Side-chain swaps in a nanobody designed against a Spirosoma telluris protein

The target is the SbsA Ig-like domain-containing protein from Spirosoma telluris, possibly a single domain of it.

Target sequence: MIGMAPFENGAQSVSTSTSVVTLRFSQKMDTRYYSFGKGPLGIESMARVKRLLGFSEDAKSFSFELEVKPNQRCQLMIGSSFRNENGDRLKPYLIDFKTID

Starting nanobody, numbered sequentially rather than by an antibody scheme: QVQLQESGGGLVQAGGSLRLSCAASGNIGSIKNGGWYRQAPGKERELVAGIDADDRTNYADSVKGRFTISRDNAKNTVYLQMNSLKPEDTAVYYCAVSPFYGSPESDDYDYWGQGTQVTVSS

Predicted starting complex, target first:
């Protein structure tokens, strides 16, 4: 994992108009594997994945649509089923942010 | 609070059939990803079958053609139909579910059942 867009993880002022998040990986991923999970704050603080857009053609990014509520702390775990072409598992990555009105 | 209720296990003669059910209740929302795992005494837990939100499936080679995973979102339940059972299918079977998207090969589920014994006699 080398980053995400369009906001930085931990952002405190994410607009509720944000709809698409893209994860970027440092290596080509095996496109058969993906998972999401709950964060430590539990299901009540879950950012909802509205729709999967999937891996890019070069397999170095993965995109999905979010549905978020205003003025709320949101969490979404990027799970360890993600792996590169050699089978090396992604370290679980917690997306954690707050939305604004 | 999330609870998983497994049912359908038991003792069956070789060649027989069983249908396992795993019903989720509580504040889980809709199941997106489900799976069945099994563990025989002295062996590691192994994947048996998985199903994703688009009903794409994955099966262990040892069960392909004999077992079918399915789900019913209206009942928030995942099923495993086991046909042509063999003594080597004897194990404790665990269901696993997640309200989050995941591929059918996923093994990092948020919720796991307590297990149900399946015993296949020769």
């Amino acid at each position: 994992m080398i980053g995400m867009a369009p906001f930085e993880n931990g952002a405190q002022s994410v607009s509720t108009s944000t709809s698409v998040v893209t994860l970027r990986f440092s290596q080509k991923m095996d496109t058969r594997y993906y998972s999401f999970g709950k964060g430590p704050l539990g299901i009540e603080s879950m950012a909802r994945v509205k729709r999967l857009l999937g891996f890019s053609e070069d397999a170095k990014s993965f995109s999905f649509e979010l549905e978020v509520k205003p003025n709320q702390r949101c969490q979404l775990m990027i799970g360890s089923s993600f792996r590169n072409e050699n089978g090396d598992r992604l370290k679980p990555y917690l997306i954690d942010f707050k939305t604004i009105d | 609070q999330v609870q998983l209720q497994e049912s359908g296990g038991g003792l069956v003669q070789a060649g027989g059939s069983l249908r396992l059910s795993c019903a989720a209740s509580g504040n889980i929302g809709s199941i997106k990803n489900g799976g069945w795992y099994r563990q025989a005494p002295g062996k590691e837990r192994e994947l048996v079958a998985g199903i994703d939100a688009d009903d794409r499936t994955n099966y262990a080679d040892s069960v392909k053609g004999r077992f079918t995973i399915s789900r019913d979102n209206a009942k928030n339940t995942v099923y495993l139909q086991m046909n042509s059972l063999k003594p080597e299918d004897t194990a404790v079977y665990y269901c696993a579910v997640s309200p989050f998207y995941g591929s059918p090969e996923s093994d990092d589920y948020d919720y796991w059942g307590q297990g149900t014994q399946v015993t296949v006699s020769s």

No measurements enter this account: every structure and every effect on binding is a computed prediction.

The first step is Y101N, in the binder's CDR3 loop. Y101 pairs its backbone with that of target F36 and rests its ring against target V49 and L52. The predicted effect on binding is strongly unfavorable. The variant has no reliable placement on the target, and the starting design remains the running best. Asparagine could in principle make the same backbone hydrogen bond, so the likely cause is that a short, polar side chain cannot cover the two hydrophobic residues.

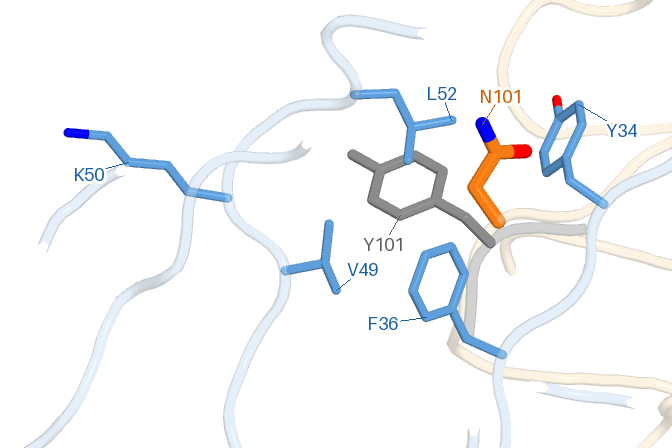
Y101N overlaid on the earlier pose near target F36, V49 and L52, with the old side chain gray, the new one orange and target residues blue. Here and below, any dashes link polar atoms that lie close in one sampled model; the text follows the consensus of the predictions, so the two can differ.

The second step combines F100Y, S106D, D107G and D110T, all in CDR3. F100 lies against target F36, G37, K38, M46 and L76, and S106 hydrogen-bonds to the backbone of target Y34. D107 forms a salt bridge with target R89, while D110 touches target K38 and bonds to its backbone. With these swaps in place, predicted binding is much weaker than for the running best. No dependable complex emerges. Removing two carboxylates beside basic target residues may be costly, but the blame cannot be divided among simultaneous changes.

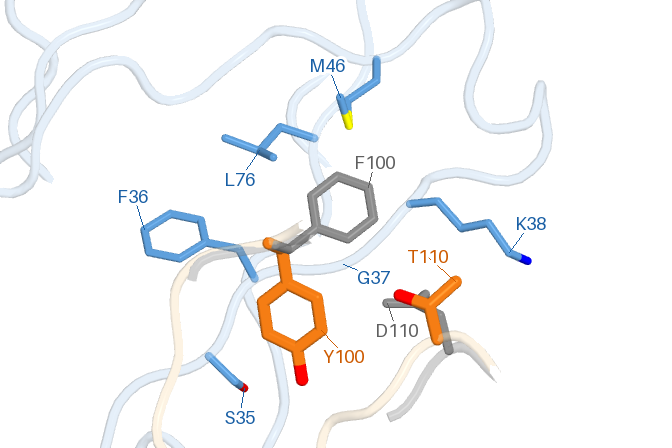
F100Y and D110T overlaid on the earlier pose, with target F36, G37, K38, M46 and L76.

The third step moves to CDR1 with N27Y, replacing an asparagine that hydrogen-bonds to target E44. Bearing this swap, the binder is predicted to bind with about unchanged strength. The tyrosine lies against target I43 and E44, so added surface contact apparently offsets the lost hydrogen bond. The running best keeps N27.

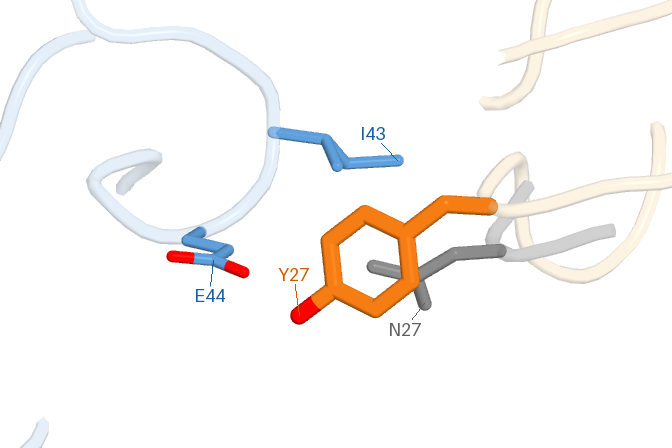
N27Y beside target I43 and E44.

The fourth step makes Y101G, E105D, D107G and D110L together. Y101 covers target V49 and L52 and pairs with the F36 backbone, while E105 leans on target Y33. D107 and D110 engage target R89 and K38, respectively. In terms of predicted binding, the set is a long way behind the running best. The model finds no convincing way to dock it. Losing the Y101 ring could be explanation enough, given the first step, although the other swaps may add to the damage.

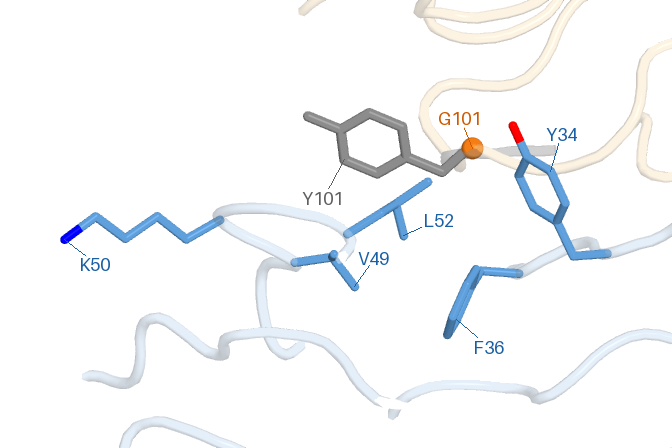
Y101G overlaid on the earlier pose, with target F36, V49 and L52.

The fifth step is E105W, at the CDR3 glutamate that rests on target Y33. If this swap were made, binding would be expected to suffer. The variant's position on the target is uncertain, so no new contacts can be trusted. Although a neighboring tyrosine might seem to invite aromatic stacking, a broad, rigid indole may fit here less easily than a flexible chain.

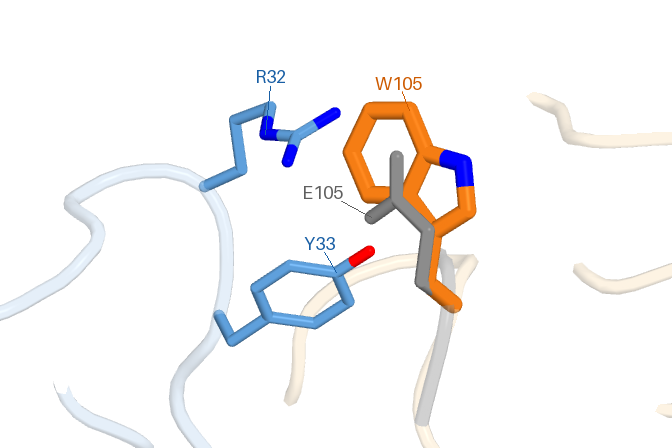
E105W with target R32 and Y33.

The sixth step takes S106D by itself, changing the serine that bonds to the backbone of target Y34. Its computed effect on binding is unfavorable, and again the binding geometry is unresolved. Aspartate is larger than serine and cannot donate a hydrogen bond as a hydroxyl does. It also adds negative charge between the binder's own E105, D107 and D108, so either crowding or repulsion could be responsible.

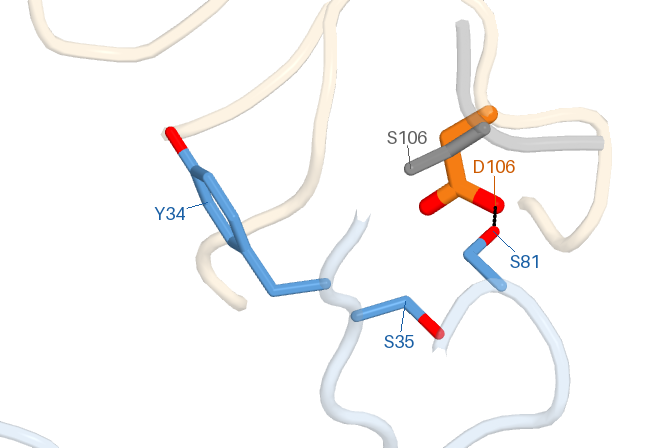
S106D with target Y34, S35 and S81.

The seventh step, S98L, alters a CDR3 serine that only grazes target F36. With leucine in place, modelled binding is weaker than for the running best, and no well-defined complex forms. So slight an original contact does not explain the loss. One possibility is that the larger side chain disturbs the shape of the loop, and the serine is retained.

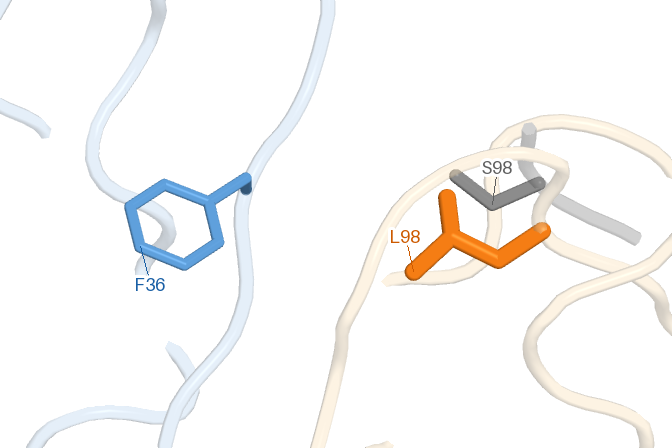
S98L near target F36.

The eighth step joins N27W, F100Y, Y101M and S103V. N27 bonds to target E44, F100 fills the patch around target F36 and M46, and Y101 covers target V49 and L52. S103, also in CDR3, touches target Y33 and Y34, bonds to the backbones of target R32 and Y34, and pairs its own backbone with Y34. Carrying all four swaps, the binder is predicted to bind far less strongly. It has no trustworthy pose. The loss of the Y101 ring and of the S103 hydroxyl are plausible causes, but this step separates neither from the rest.

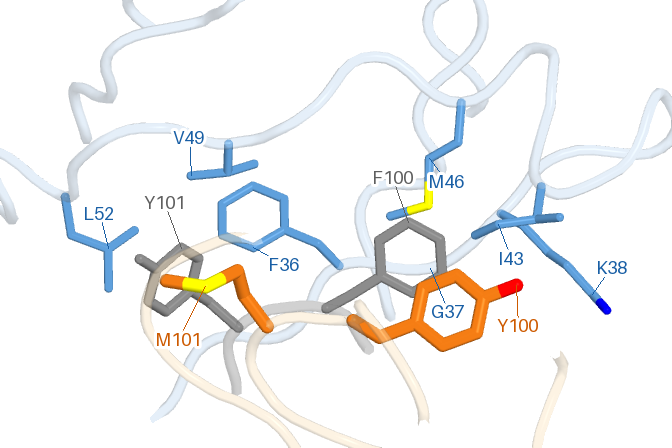
F100Y and Y101M with target F36, K38, M46, V49 and L52.

The ninth step is N33R, at a CDR1 position that makes no consistent contact with the target. In terms of predicted binding, it is an improvement, and the variant becomes the running best. The arginine just reaches target S35, while binder D107 gains a hydrogen bond to target S81. That light touch hardly accounts for the gain. The benefit may be indirect, with the positive side chain helping to settle the acidic CDR3 loop.

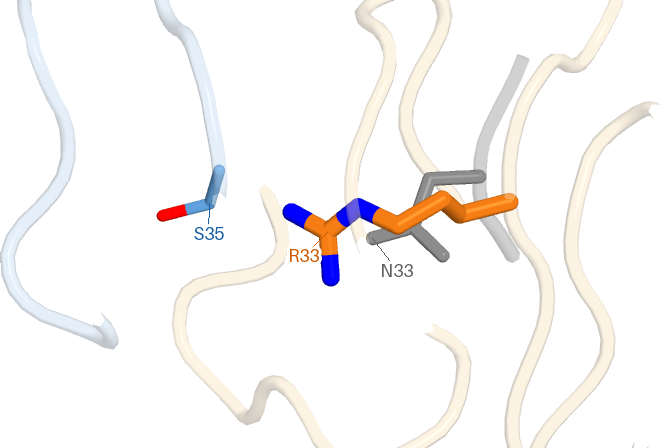
N33R near target S35.

The tenth step, made on the design carrying R33, is S106E. The serine still bonds to the backbone of target Y34. If this swap were made, binding would be expected to fall sharply. The variant cannot be placed with confidence. Both acidic replacements have now fared poorly, which suggests that this position lacks room for a larger side chain, tolerates negative charge badly, or both.

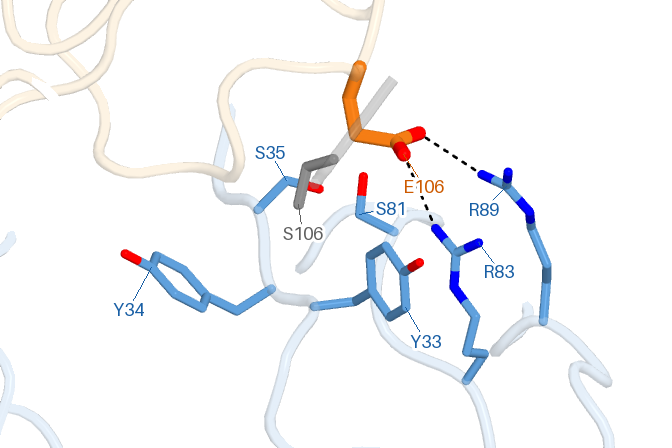
S106E with target Y34, S35, S81, R83 and R89.

The eleventh step, D108E, lengthens a CDR3 aspartate that hydrogen-bonds to target S35 and S81 and to the backbone of target S80. The predicted effect on binding is essentially nil. Glutamate keeps these bonds and adds the S80 side chain. Elsewhere, binder N27 meets target I43, the backbone of binder I28 bonds to target R48, and binder E105 forms a salt bridge with target R83. Against this, binder S103, S106 and D107 lose hydrogen bonds to target R32, Y34 and S81, respectively. The longer chain seems to redistribute contacts without net profit, and D108 stays.

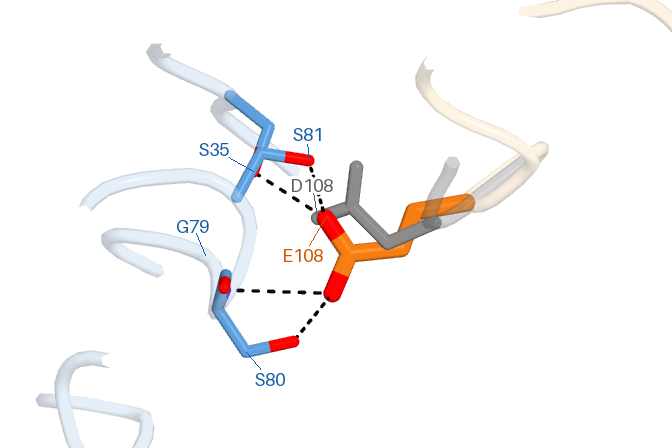
D108E with target S35, G79, S80 and S81.

The twelfth step tests F100Y alone. In the running best, F100 lies against target F36, G37, K38 and M46. With tyrosine in place, predicted binding is stronger, and this design becomes the running best. The ring keeps those neighbors and regains target L76, which F100 touched in the starting design. Binder D110 now presses on target G37 and K38, and binder Y111 on K38. No hydrogen bond appears for the new hydroxyl, so a snugger fit is the likelier reason. A swap that belonged to two losing combinations thus proves helpful when isolated on this background.

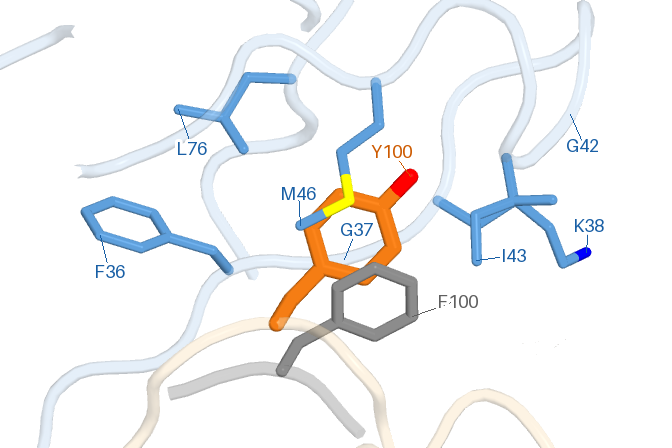
F100Y with target F36, G37, K38, M46 and L76.

The thirteenth step is S103I. The serine bonds to the backbones of target R32 and Y34, pairs its main chain with Y34 and touches that residue. Bearing isoleucine, the binder is predicted to bind much less strongly. The new side chain lies against target Y33 and Y34, and the main-chain pairing survives, but the hydroxyl's bonds are gone. Binder S106 gains a bond to target S81, whereas binder Y101, E105 and D107 lose contacts with target F36, Y33 and S81, respectively. A branched hydrocarbon probably leaves the target's backbone groups unsatisfied and nudges the loop out of place.

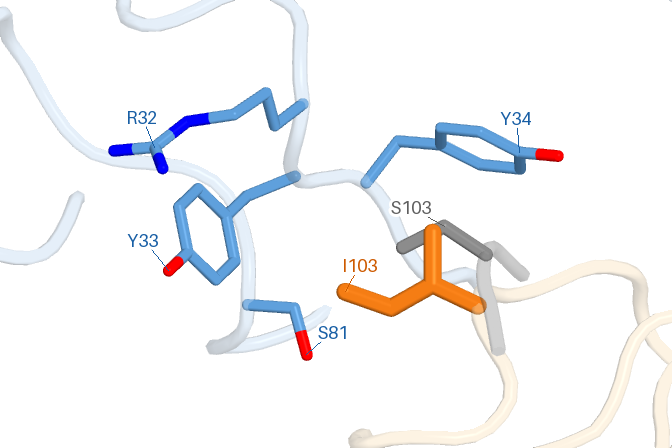
S103I with target R32, Y33 and Y34.

The fourteenth step combines N27F, Y101R, G102D and S103G. At this stage N27 only brushes target I43 and E44, as G102 does target Y34 and S35. Y101 sits on target F36, V49 and L52, and S103 bonds to the backbones of target R32 and Y34. In terms of predicted binding, the combination is a large setback. No credible arrangement of the complex results. It alters two positions already found sensitive and the glycine between them, so several explanations remain open.

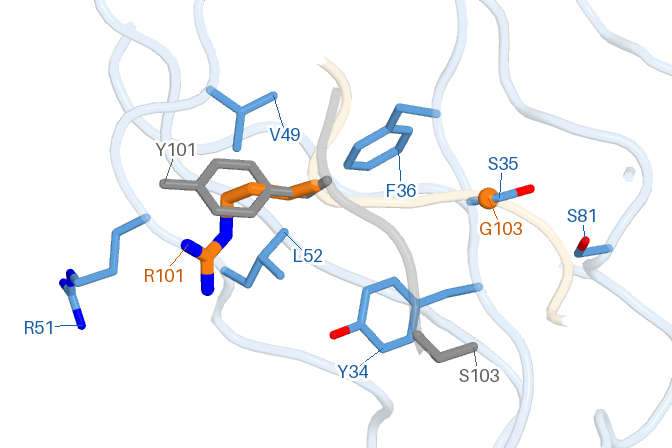
Y101R and S103G overlaid on the earlier pose, with target Y34, F36, V49 and L52.

The fifteenth step, E105R, reverses the charge of the binder residue resting on target Y33. If this swap were made, binding would be expected to stay about the same. The arginine lies along target R32 and Y33, and binder N27 recovers its bond to target E44. The added contact may be balanced by repulsion from R32. Since glutamate and arginine both serve where tryptophan does not, a long, flexible chain seems to matter more than charge. The running best is unchanged.

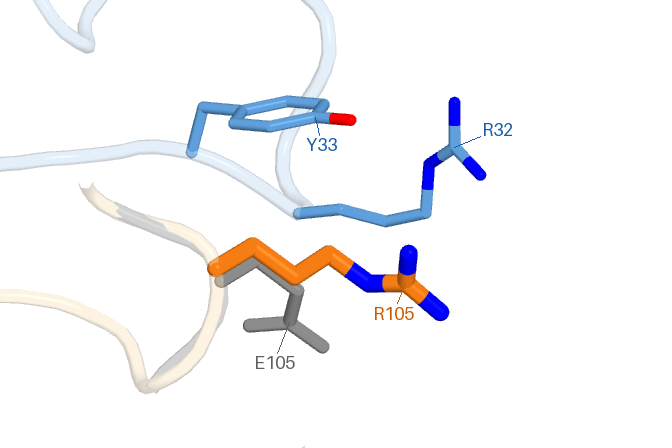
E105R with target R32 and Y33.

The sixteenth step brings together I28W, E105R, S106A and Y111W. I28, in CDR1, scarcely reaches target I43. In CDR3, E105 rests on target Y33, S106 bonds to the backbone of target Y34, and Y111 lies against target K38. The computed effect on binding is favorable, and all four swaps are carried forward. W28 now sits against I43, W111 keeps the K38 contact, and R105 again lies along target R32 and Y33. A106 only skims target Y34, S35 and S81, and binder D110 loses touch with target G37. E105R was neutral alone, so the gain probably involves the other swaps, though none can be credited individually. Alanine's acceptance suggests that small size matters more at position 106 than the hydrogen bond.

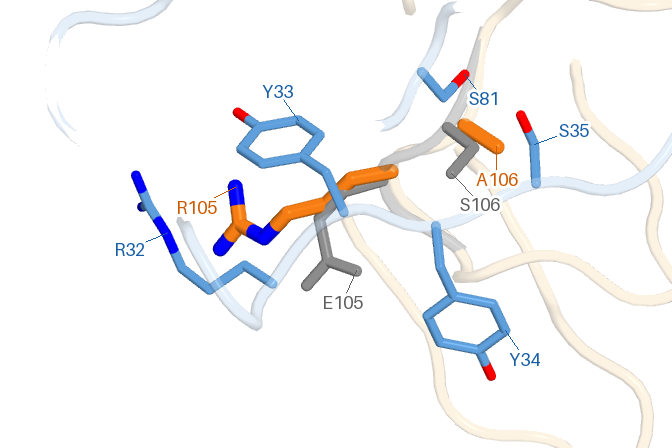
E105R and S106A with target R32, Y33, Y34, S35 and S81.

This design is the best overall. It carries I28W, N33R, F100Y, E105R, S106A and Y111W, and is predicted to bind far better than the start. Its interface is modelled with confidence, and in it binder R33 hydrogen-bonds to the backbone of target F36.

Final nanobody: QVQLQESGGGLVQAGGSLRLSCAASGNWGSIKRGGWYRQAPGKERELVAGIDADDRTNYADSVKGRFTISRDNAKNTVYLQMNSLKPEDTAVYYCAVSPYYGSPRADDYDWWGQGTQVTVSS

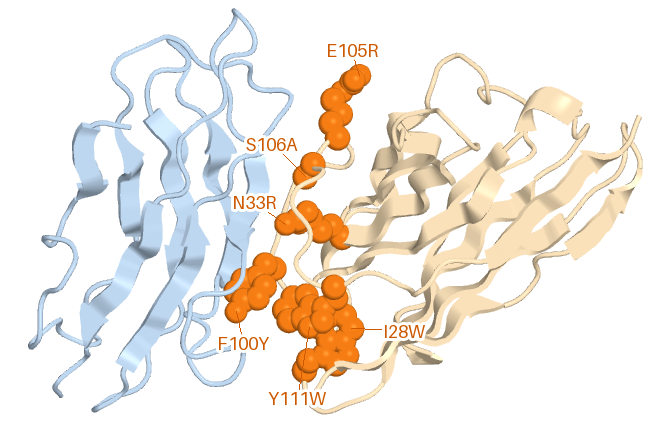
The final complex, with the target pale blue, the binder pale orange and the side chains that differ from the start as orange spheres.

The predictions favor a binder whose CDR3 pairs with the target strand at Y34 and F36 and covers the adjoining hydrophobic surface with aromatic rings. Tyrosine is preferred at binder position 100, against target F36, M46 and L76, and at 101, over target V49 and L52. Position 103 favors a small hydroxyl-bearing side chain for the backbone of target R32 and Y34, and 108 accepts either acid beside target S35, S80 and S81. The best design also retains D107 and D110 for target R89 and K38, although neither was changed alone.

Around this core, the predictions favor arginine at binder position 33, a flexible chain at 105 and a small, uncharged residue at 106. Tryptophans at 28 and 111 are compatible with target I43 and K38, with their separate contributions unknown. They argue against giving up the ring at 101, and against leucine at 98, isoleucine at 103, tryptophan at 105 or an acid at 106.